The target is a DUF3168 domain-containing protein from Eubacteriales.

Target sequence: MTKYGATETEAERLVDRAYENTQPYSARAKAFPSNPSIGQTCVIDVTIHVDDAATAAGIASEIMAASPYVTLAAALYAANVLLTAGSMIYGSTVELHISYTYGYTNDGVLGWTPGYVSYEIY

Starting minibinder: DNHLEWFFNFLLGGAEITPAKIARFKQFYDDQLRMMRERGFSQEAIDDVEKLFDDFYAMLNAGTATQADRMATARKFVKILLSHFQ

The predicted pose of the binder on its target:
């Protein structure tokens, strides 16, 4: 028995999907502009259904299943944002808007960084 | 969170492991532990990440880290994060 119980299998699924999405022939490789300007944004819109008994892993998995353009880091962040919103998310349909901004990261490397997540609950 | 984007690209992206990337991982390691303390992760979770990253750092420095080792590290780290979100 692992310390983290049932999340072990779900963590494997998330990581395996992320690995597939980083491969050269993945749909994600084509999602972002190839010559972006610093400060340029892309917004990825995702609609998910949050089960009455959804876990953090389940929410992150639904986000990544709904869009191959959402990175693992962004899916985990968005899942945490929704869980912080409170009990109104359970049994609801949620529309997520995940923005990425092109620019220098904290380590000085140019890249796309999730900068903002908003949502509507239905 | 831009350092997680770098870290998962480092683990999953298949790129060559260079001395510069090993140094960048050490910086990420220190920043990640600090952030976990600030966000109220349990001491057990922090200790688990510390051991995980120590083991992986040893593999990096020895030149023995395989893609399977990168994947295993990513899976264990994600499991710890998901448990905290509960």

None of these binders was made or assayed; all structures and binding effects are predictions.

## Mutant 1: Asn2→Ile, Glu5→Ile, Ile80→Thr

In binder helix 1, Asn2 hydrogen-bonded to target Asn106 and Glu5 to target Thr71, while Ile80 in helix 4 rested against target Tyr4. With all three swapped, predicted affinity fell sharply.

Both new isoleucines touched target Thr113, but their side chains could not hydrogen-bond. Thr80 made no lasting contact, and the salt bridges from binder Glu44 and Asp48 to target Lys3 disappeared. These polar losses probably contributed, and the starting design remained the parent sequence.

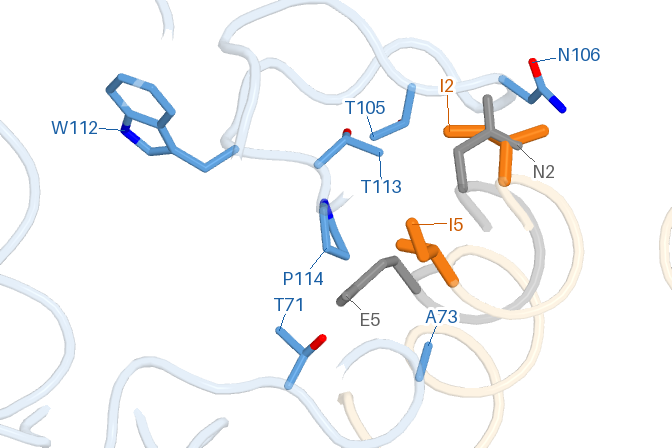
Glu5→Ile and Asn2→Ile near target Thr71, Asn106 and Thr113, with old side chains gray, new ones orange and target residues blue. These views use one predicted model apiece and draw its polar contacts as dashes; some don't hold up in repeat predictions, and the text doesn't count them.

## Mutant 2: Phe8→Leu, Leu12→Ala

Further along helix 1, Phe8 lay against target Leu72, Ala73 and Leu76, and Leu12 against target Ala18 and Tyr19. The predicted effect was strongly negative.

The binder could no longer be placed reliably on the target. Shrinking both side chains plausibly removed too much hydrophobic surface to seat the helix.

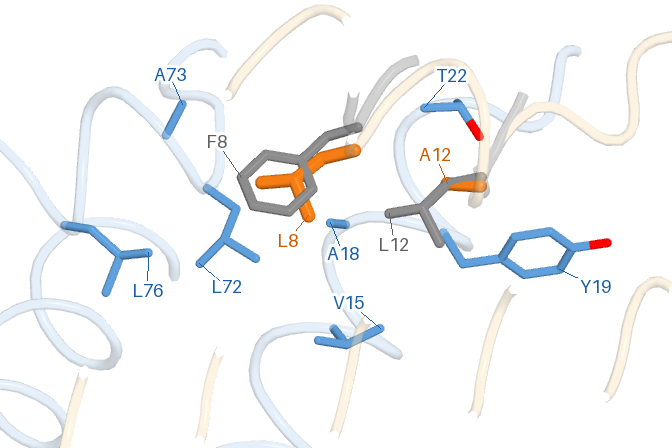
Leu12→Ala and Phe8→Leu with target Ala18, Tyr19, Leu72 and Leu76.

## Mutant 3: Glu5→Met, Arg24→Met

Methionines replaced Glu5, the hydrogen-bond partner of target Thr71, and Arg24 in helix 2, which formed a salt bridge with target Asp107. This mutant ranked lower than the parent sequence.

Met5 touched target Thr113 and Pro114, and Met24 touched target Asn106 and Asp107. Nonpolar contact apparently did not repay the missing polar bonds.

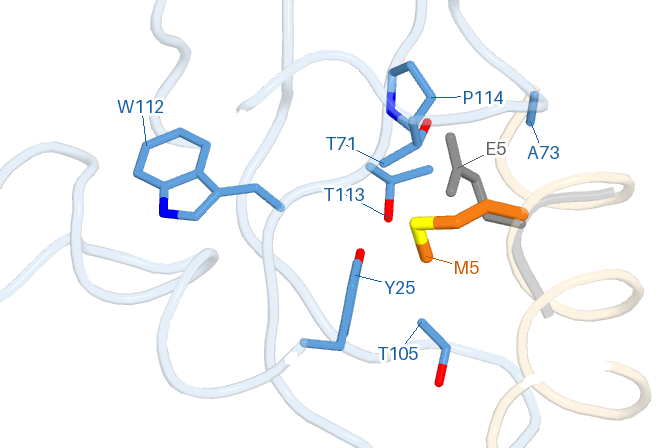
Glu5→Met beside target Thr71, Thr113 and Pro114.

## Mutant 4: Trp6→Phe, Phe8→Trp, Lys79→Ala

Trp6 in helix 1 only grazed target Asp107, Phe8 covered the target's Leu72 and Leu76 patch, and Lys79 in helix 4 paired with target Glu8. The combination was computed to be highly unfavorable.

Phe6 stayed peripheral, while Ala79 gave up the salt bridge and made a backbone hydrogen bond to target Thr7. Binder Trp8, Val78 and Phe85 all lacked contact with target Leu76, suggesting that the interface had shifted.

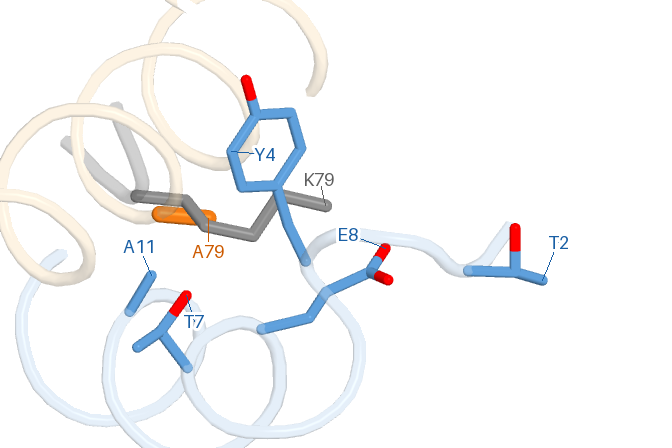
Lys79→Ala near target Tyr4, Thr7 and Glu8.

## Mutant 5: Arg24→Tyr, Arg75→Lys, Lys79→Arg

Each old residue formed a salt bridge: Arg24 with target Asp107, and the helix 4 residues Arg75 and Lys79 with target Asp16 and Glu8. Predicted affinity rose, and this mutant became the parent sequence.

Tyr24 lay against target Asp107, and Lys75 kept the bridge to target Asp16. Arg79 touched target Thr7 as well as Tyr4 and Glu8, though without a salt bridge in this model. Broader packing by the ring or the arginine may have helped, but no swap was tried alone.

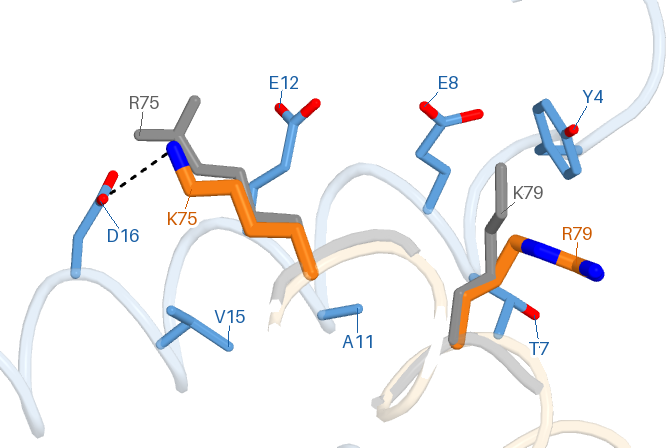
Lys79→Arg and Arg75→Lys facing target Tyr4, Thr7, Glu8 and Asp16.

## Mutant 6: Asn2→Thr, Glu5→Leu, Phe8→Leu

In the new parent sequence, Asn2 touched target Thr113, Glu5 bonded to target Thr71, and Phe8 reached target Leu76. These swaps were predicted to be strongly deleterious.

Thr2 kept its neighbor, but Leu5 offered only packing and Leu8 fell short of target Leu76. Binder Asp48 also lost its bridge to target Lys3. Helix 1 likely suffered from losing a hydrogen bond and aromatic reach together.

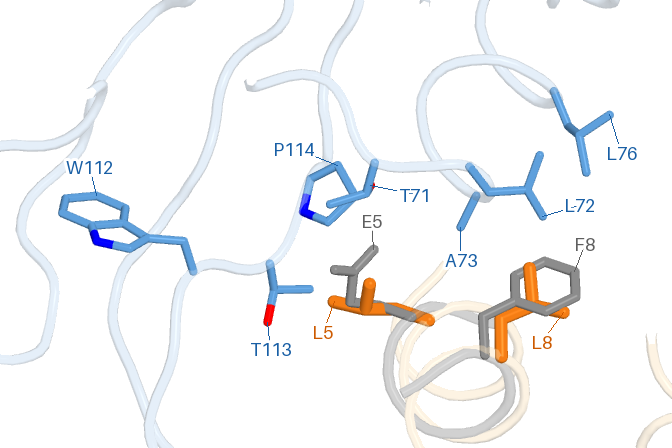
Glu5→Leu and Phe8→Leu near target Thr71, Leu72, Ala73 and Leu76.

## Mutant 7: Phe8→Ser, Lys21→Leu, Arg79→Phe

Phe8 sat on its hydrophobic patch, Lys21 in helix 2 formed a salt bridge with target Asp107, and Arg79 lay along target Tyr4, Thr7 and Glu8. The mutant ranked far lower.

No dependable binding arrangement emerged. Removing an aromatic anchor along with positive charges beside acidic target residues is a plausible cause.

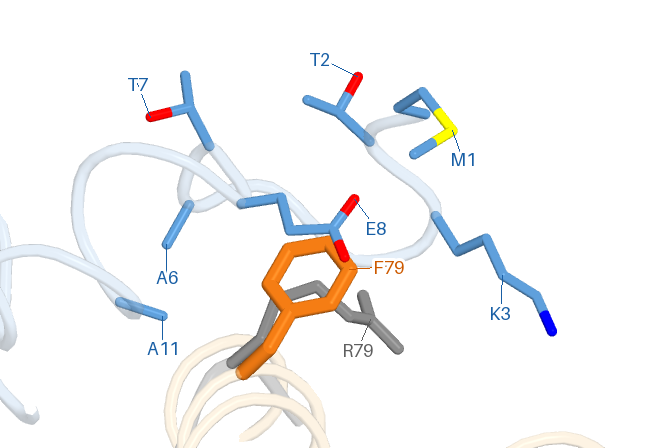
Arg79→Phe with target Lys3, Thr7 and Glu8.

## Mutant 8: Asp1→Glu, Trp6→Lys, Phe85→Gln

The binder's terminal Asp1 brushed target Pro114, and Trp6 hydrogen-bonded to target Asp107. Phe85, at the end of helix 4, contacted target Ala56, Leu76 and Asn80. The predicted effect was negative.

Glu1 stayed marginal, and Lys6 gained a salt bridge to target Asp107 while binder Tyr24 lost contact there. Gln85 merely skimmed target Asn80 and Leu83. The lost packing probably outweighed the new charge pair.

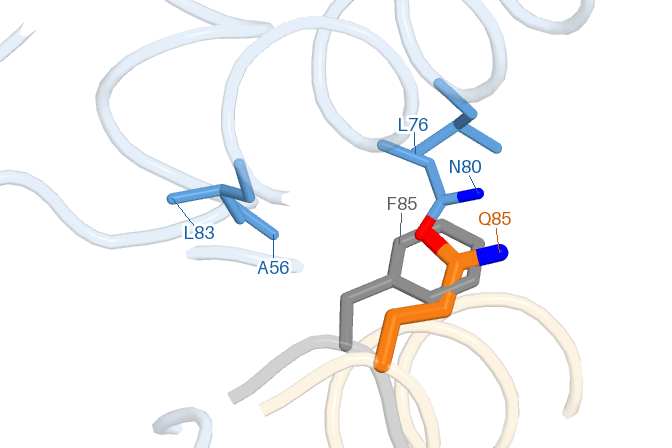
Phe85→Gln near target Ala56, Leu76, Asn80 and Leu83.

## Mutant 9: Val78→Trp, Phe85→His

On helix 4, Val78 nestled against target Ala11 and Val15, and Phe85 against target Ala56, Leu76 and Asn80. Predicted affinity dropped steeply.

The modelled complex was too uncertain to read contacts from. Tryptophan may simply be too large for the space valine filled, although the more polar His85 could share the blame.

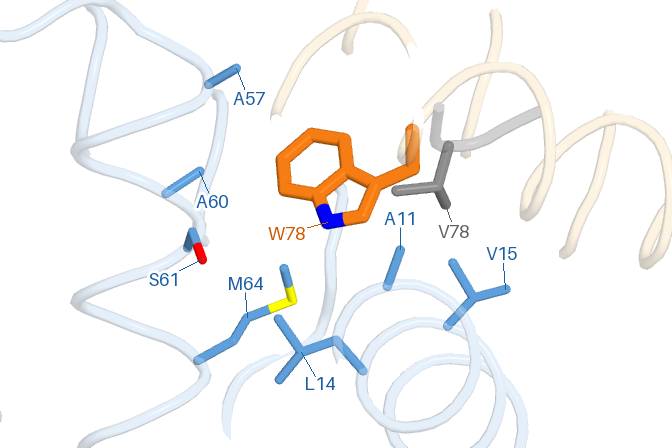
Val78→Trp among target Ala11, Leu14, Val15 and Ala57.

## Mutant 10: Phe8→Ser, Leu82→Val

Phe8 spanned target Leu72, Ala73 and Leu76, while Leu82 in helix 4 sat among target Thr7, Ala11, Ala56, Ala57 and Leu76. The pair of swaps was computed to be unfavorable.

Ser8 retained only target Leu72, and Val82 only target Ala56 and Ala57. Both shorter side chains seemed to leave hydrophobic space unfilled.

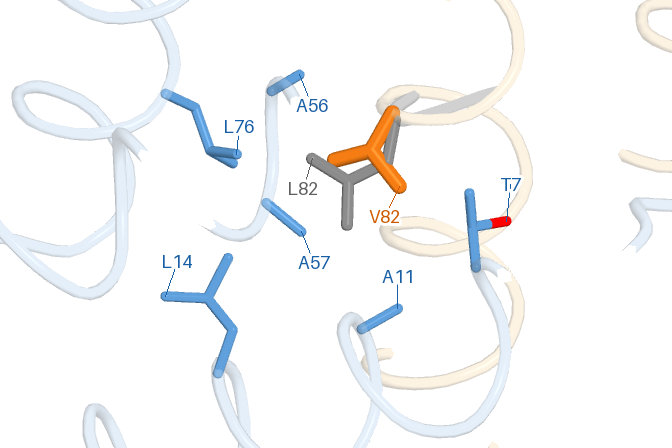
Leu82→Val with target Ala11, Ala56, Ala57 and Leu76.

## Mutant 11: Asn2→Leu, Asn9→Gln, Leu82→Phe

Asn2 touched target Thr113, Asn9 in helix 1 had no consistent partner, and Leu82 occupied the pocket around target Ala56. This mutant ranked below the parent sequence.

Leu2 and Gln9 behaved like their predecessors. Phe82 exchanged target Thr7 for Leu14, and binder Met71 lost target Val15. The ring may have nudged helix 4, but these modest changes do not clearly explain the result.

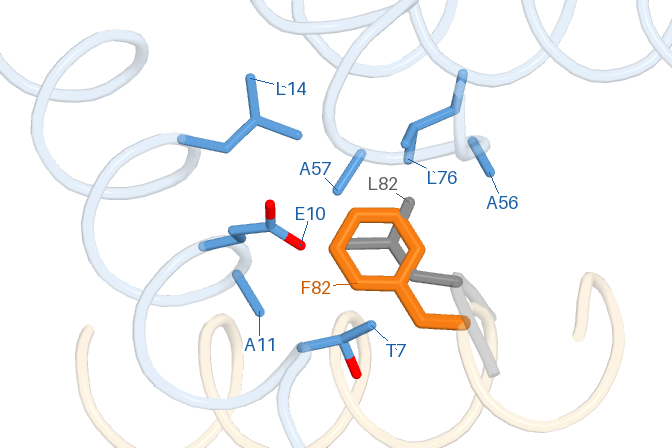
Leu82→Phe beside target Thr7, Leu14, Ala56 and Ala57.

## Mutant 12: Trp6→Tyr, Phe8→Trp, Arg79→Trp

Trp6 donated a hydrogen bond to target Asp107, Phe8 covered target Leu72, Ala73 and Leu76, and Arg79 lay beside target Glu8. The swaps had a large negative predicted effect.

Tyr6 lost the hydrogen bond, and Trp8 left target Ala73 and Leu76 for Val15. Trp79 added target Lys3 and Ala11, plus a hydrogen bond to the backbone of target Ala6. That wider footprint apparently could not offset the changes along helix 1.

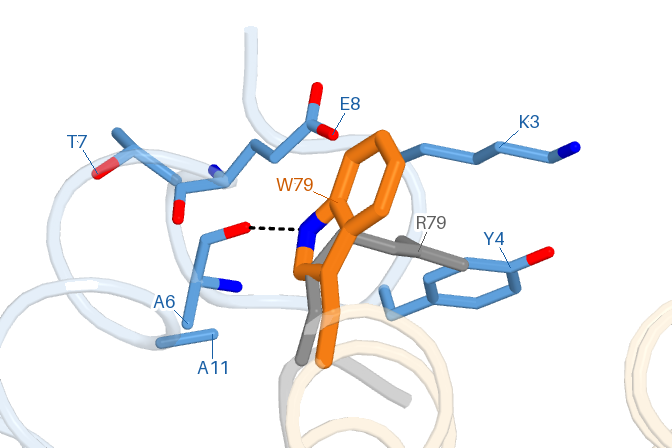
Arg79→Trp against target Lys3, Tyr4, Ala6 and Glu8.

## Mutant 13: Asn2→Asp, Phe8→Tyr, Leu82→Phe

Asn2 rested on target Thr113, while Phe8 and Leu82 both touched target Leu76. Predicted affinity fell a long way.

Asp2 added target Asn106, Tyr8 kept all of phenylalanine's partners, and Phe82 gained target Leu14 but lost Thr7 and Ala56. The contacts explain the size of the drop poorly. A hydroxyl on a nonpolar patch or crowding at binder position 82 could have contributed.

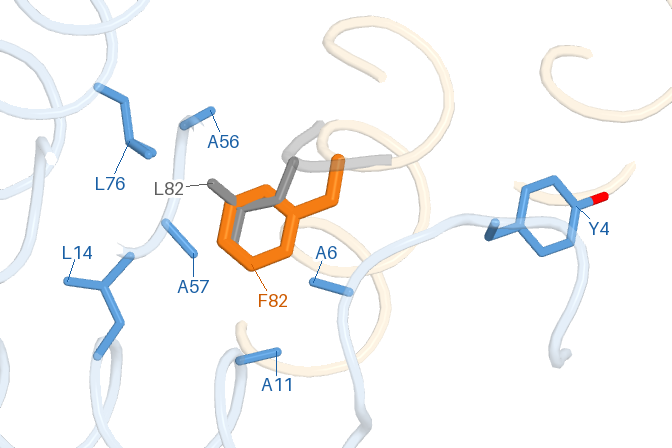
Leu82→Phe near target Ala11, Leu14, Ala57 and Leu76.

## Mutant 14: Ala45→Ser, Phe85→Leu

Ala45 in helix 3 had no stable target contact, and Phe85 met target Ala56, Leu76 and Asn80. The change was predicted to be beneficial, and both swaps joined the parent sequence.

Ser45 just reached target Tyr4, and Leu85 kept target Ala56 and Asn80 without Leu76. A compact hydrophobic residue may fit this helix end more easily, but the contacts show no obvious gain, and either swap could be responsible.

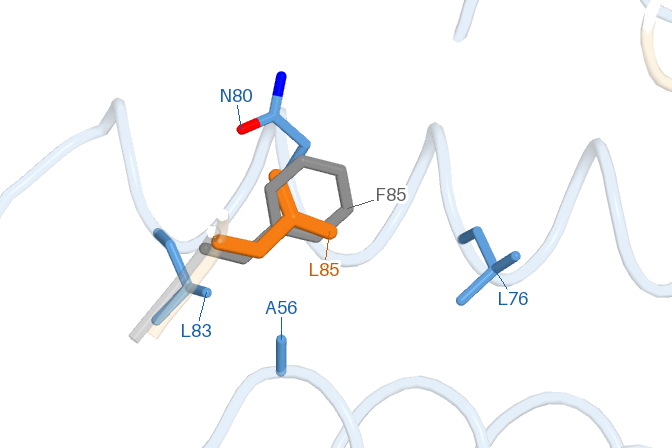
Phe85→Leu beside target Ala56, Leu76 and Asn80.

## Mutant 15: Met71→Leu, Leu82→Phe

Met71 in helix 4 stretched across target Val15 and Tyr19, and Leu82 now sat among target Ala11, Leu14, Ala56 and Ala57. The result was computed to be very unfavorable.

Leu71 held only target Tyr19, whereas Phe82 kept its neighbors and added target Leu76. Branched leucine may lack methionine's reach, and the ring may again have crowded its pocket.

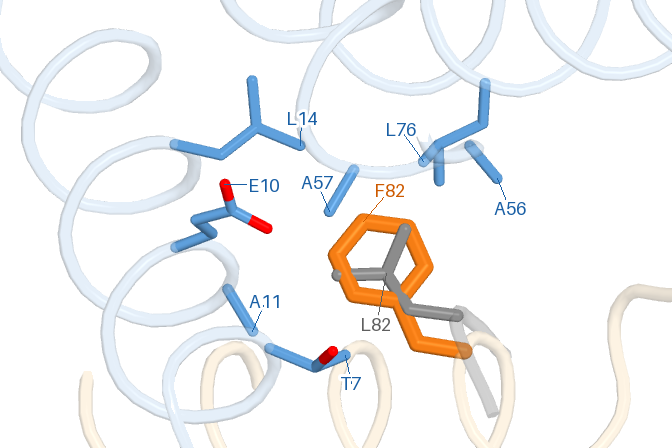
Leu82→Phe among target Ala11, Leu14, Ala56 and Leu76.

## Mutant 16: Leu12→Trp, Ile80→Leu

Leu12 contacted target Ala18 and Tyr19, and Ile80 supported target Tyr4. With these swaps, predicted affinity fell.

Trp12 spread onto target Val15, Thr22 and Leu72, but Leu80 disengaged, and binder Asp48 lost its bonds to target Lys3 and Tyr4. Similar losses accompanied Thr80 in mutant 1, so isoleucine may help hold the target's N-terminal segment in place.

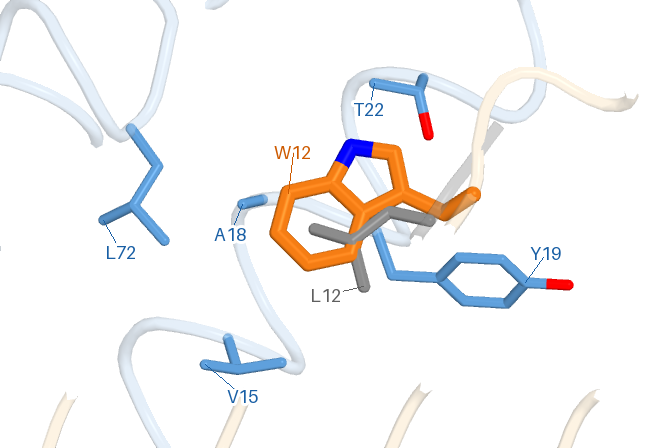
Leu12→Trp near target Val15, Ala18, Tyr19 and Thr22.

## Mutant 17: Lys21→Tyr, Lys75→Asn, Val78→Tyr

Lys21 lightly touched target Asp107, Lys75 paired with target Asp16, and Val78 fitted against target Ala11 and Val15. The mutant ranked far below the parent sequence.

Its position on the target was unresolved. As in mutant 9, a large ring at binder position 78 may have prevented close approach, and neutral Asn75 could not preserve the salt bridge.

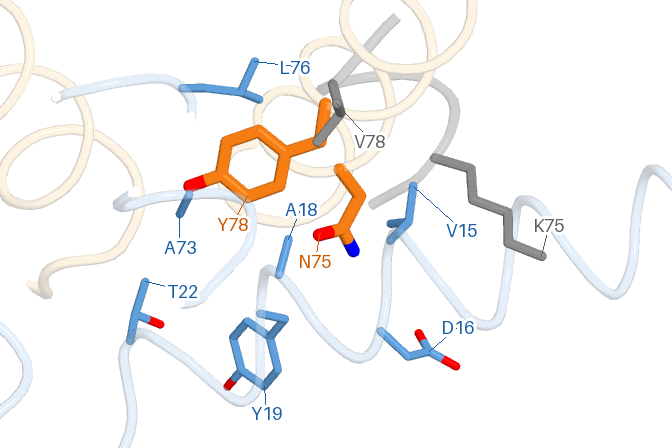
Val78→Tyr and Lys75→Asn with target Val15, Asp16 and Tyr19.

## What the predictions favor

The best design was mutant 14, which ranked far higher than the start and carried Arg24→Tyr, Ala45→Ser, Arg75→Lys, Lys79→Arg and Phe85→Leu.

Final sequence: DNHLEWFFNFLLGGAEITPAKIAYFKQFYDDQLRMMRERGFSQESIDDVEKLFDDFYAMLNAGTATQADRMATAKKFVRILLSHLQ

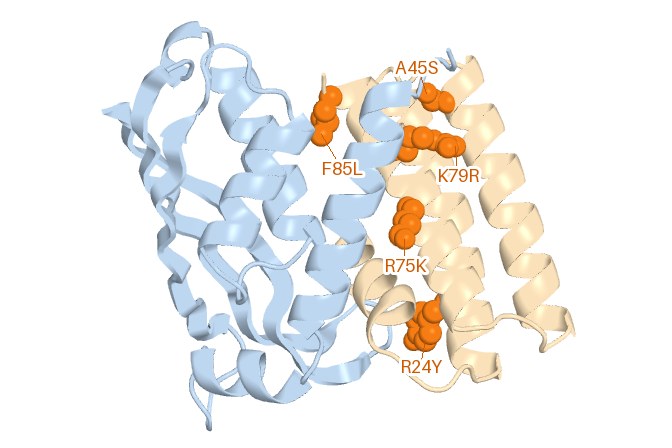
The final complex, with the target pale blue, the binder pale orange and side chains that differ from the start as orange spheres.

Because swaps always came in groups, preferences at single positions are inferences. The predictions favor a closely fitted hydrophobic center from binder helices 1 and 4. Phe8 covers target Leu72, Ala73 and Leu76, while Leu12 and Met71 meet target Tyr19. Small Ala74 and Val78 face target Val15, and leucines at 82 and 85 flank target Ala56.

Around that center, they favor matched polar groups: basic Lys75 and Arg79, which in the final model formed salt bridges with target Asp16 and Glu8, and acidic Glu44 and Asp48 at target Lys3, with Ile80 against target Tyr4. Hydrogen bonds run from binder Glu5 to target Thr71, and from binder His3, Trp6 and Tyr24 to the target loop at Asn106 and Asp107.

They disfavor aromatic bulk at binder positions 78 and 82, replacing Phe8, shrinking Leu12 or Leu82, polar residues at 85, and trading Glu5's hydrogen bond for nonpolar contact. Larger side chains often touched more of the target in mutants that still ranked lower, so fit appears to matter more than coverage.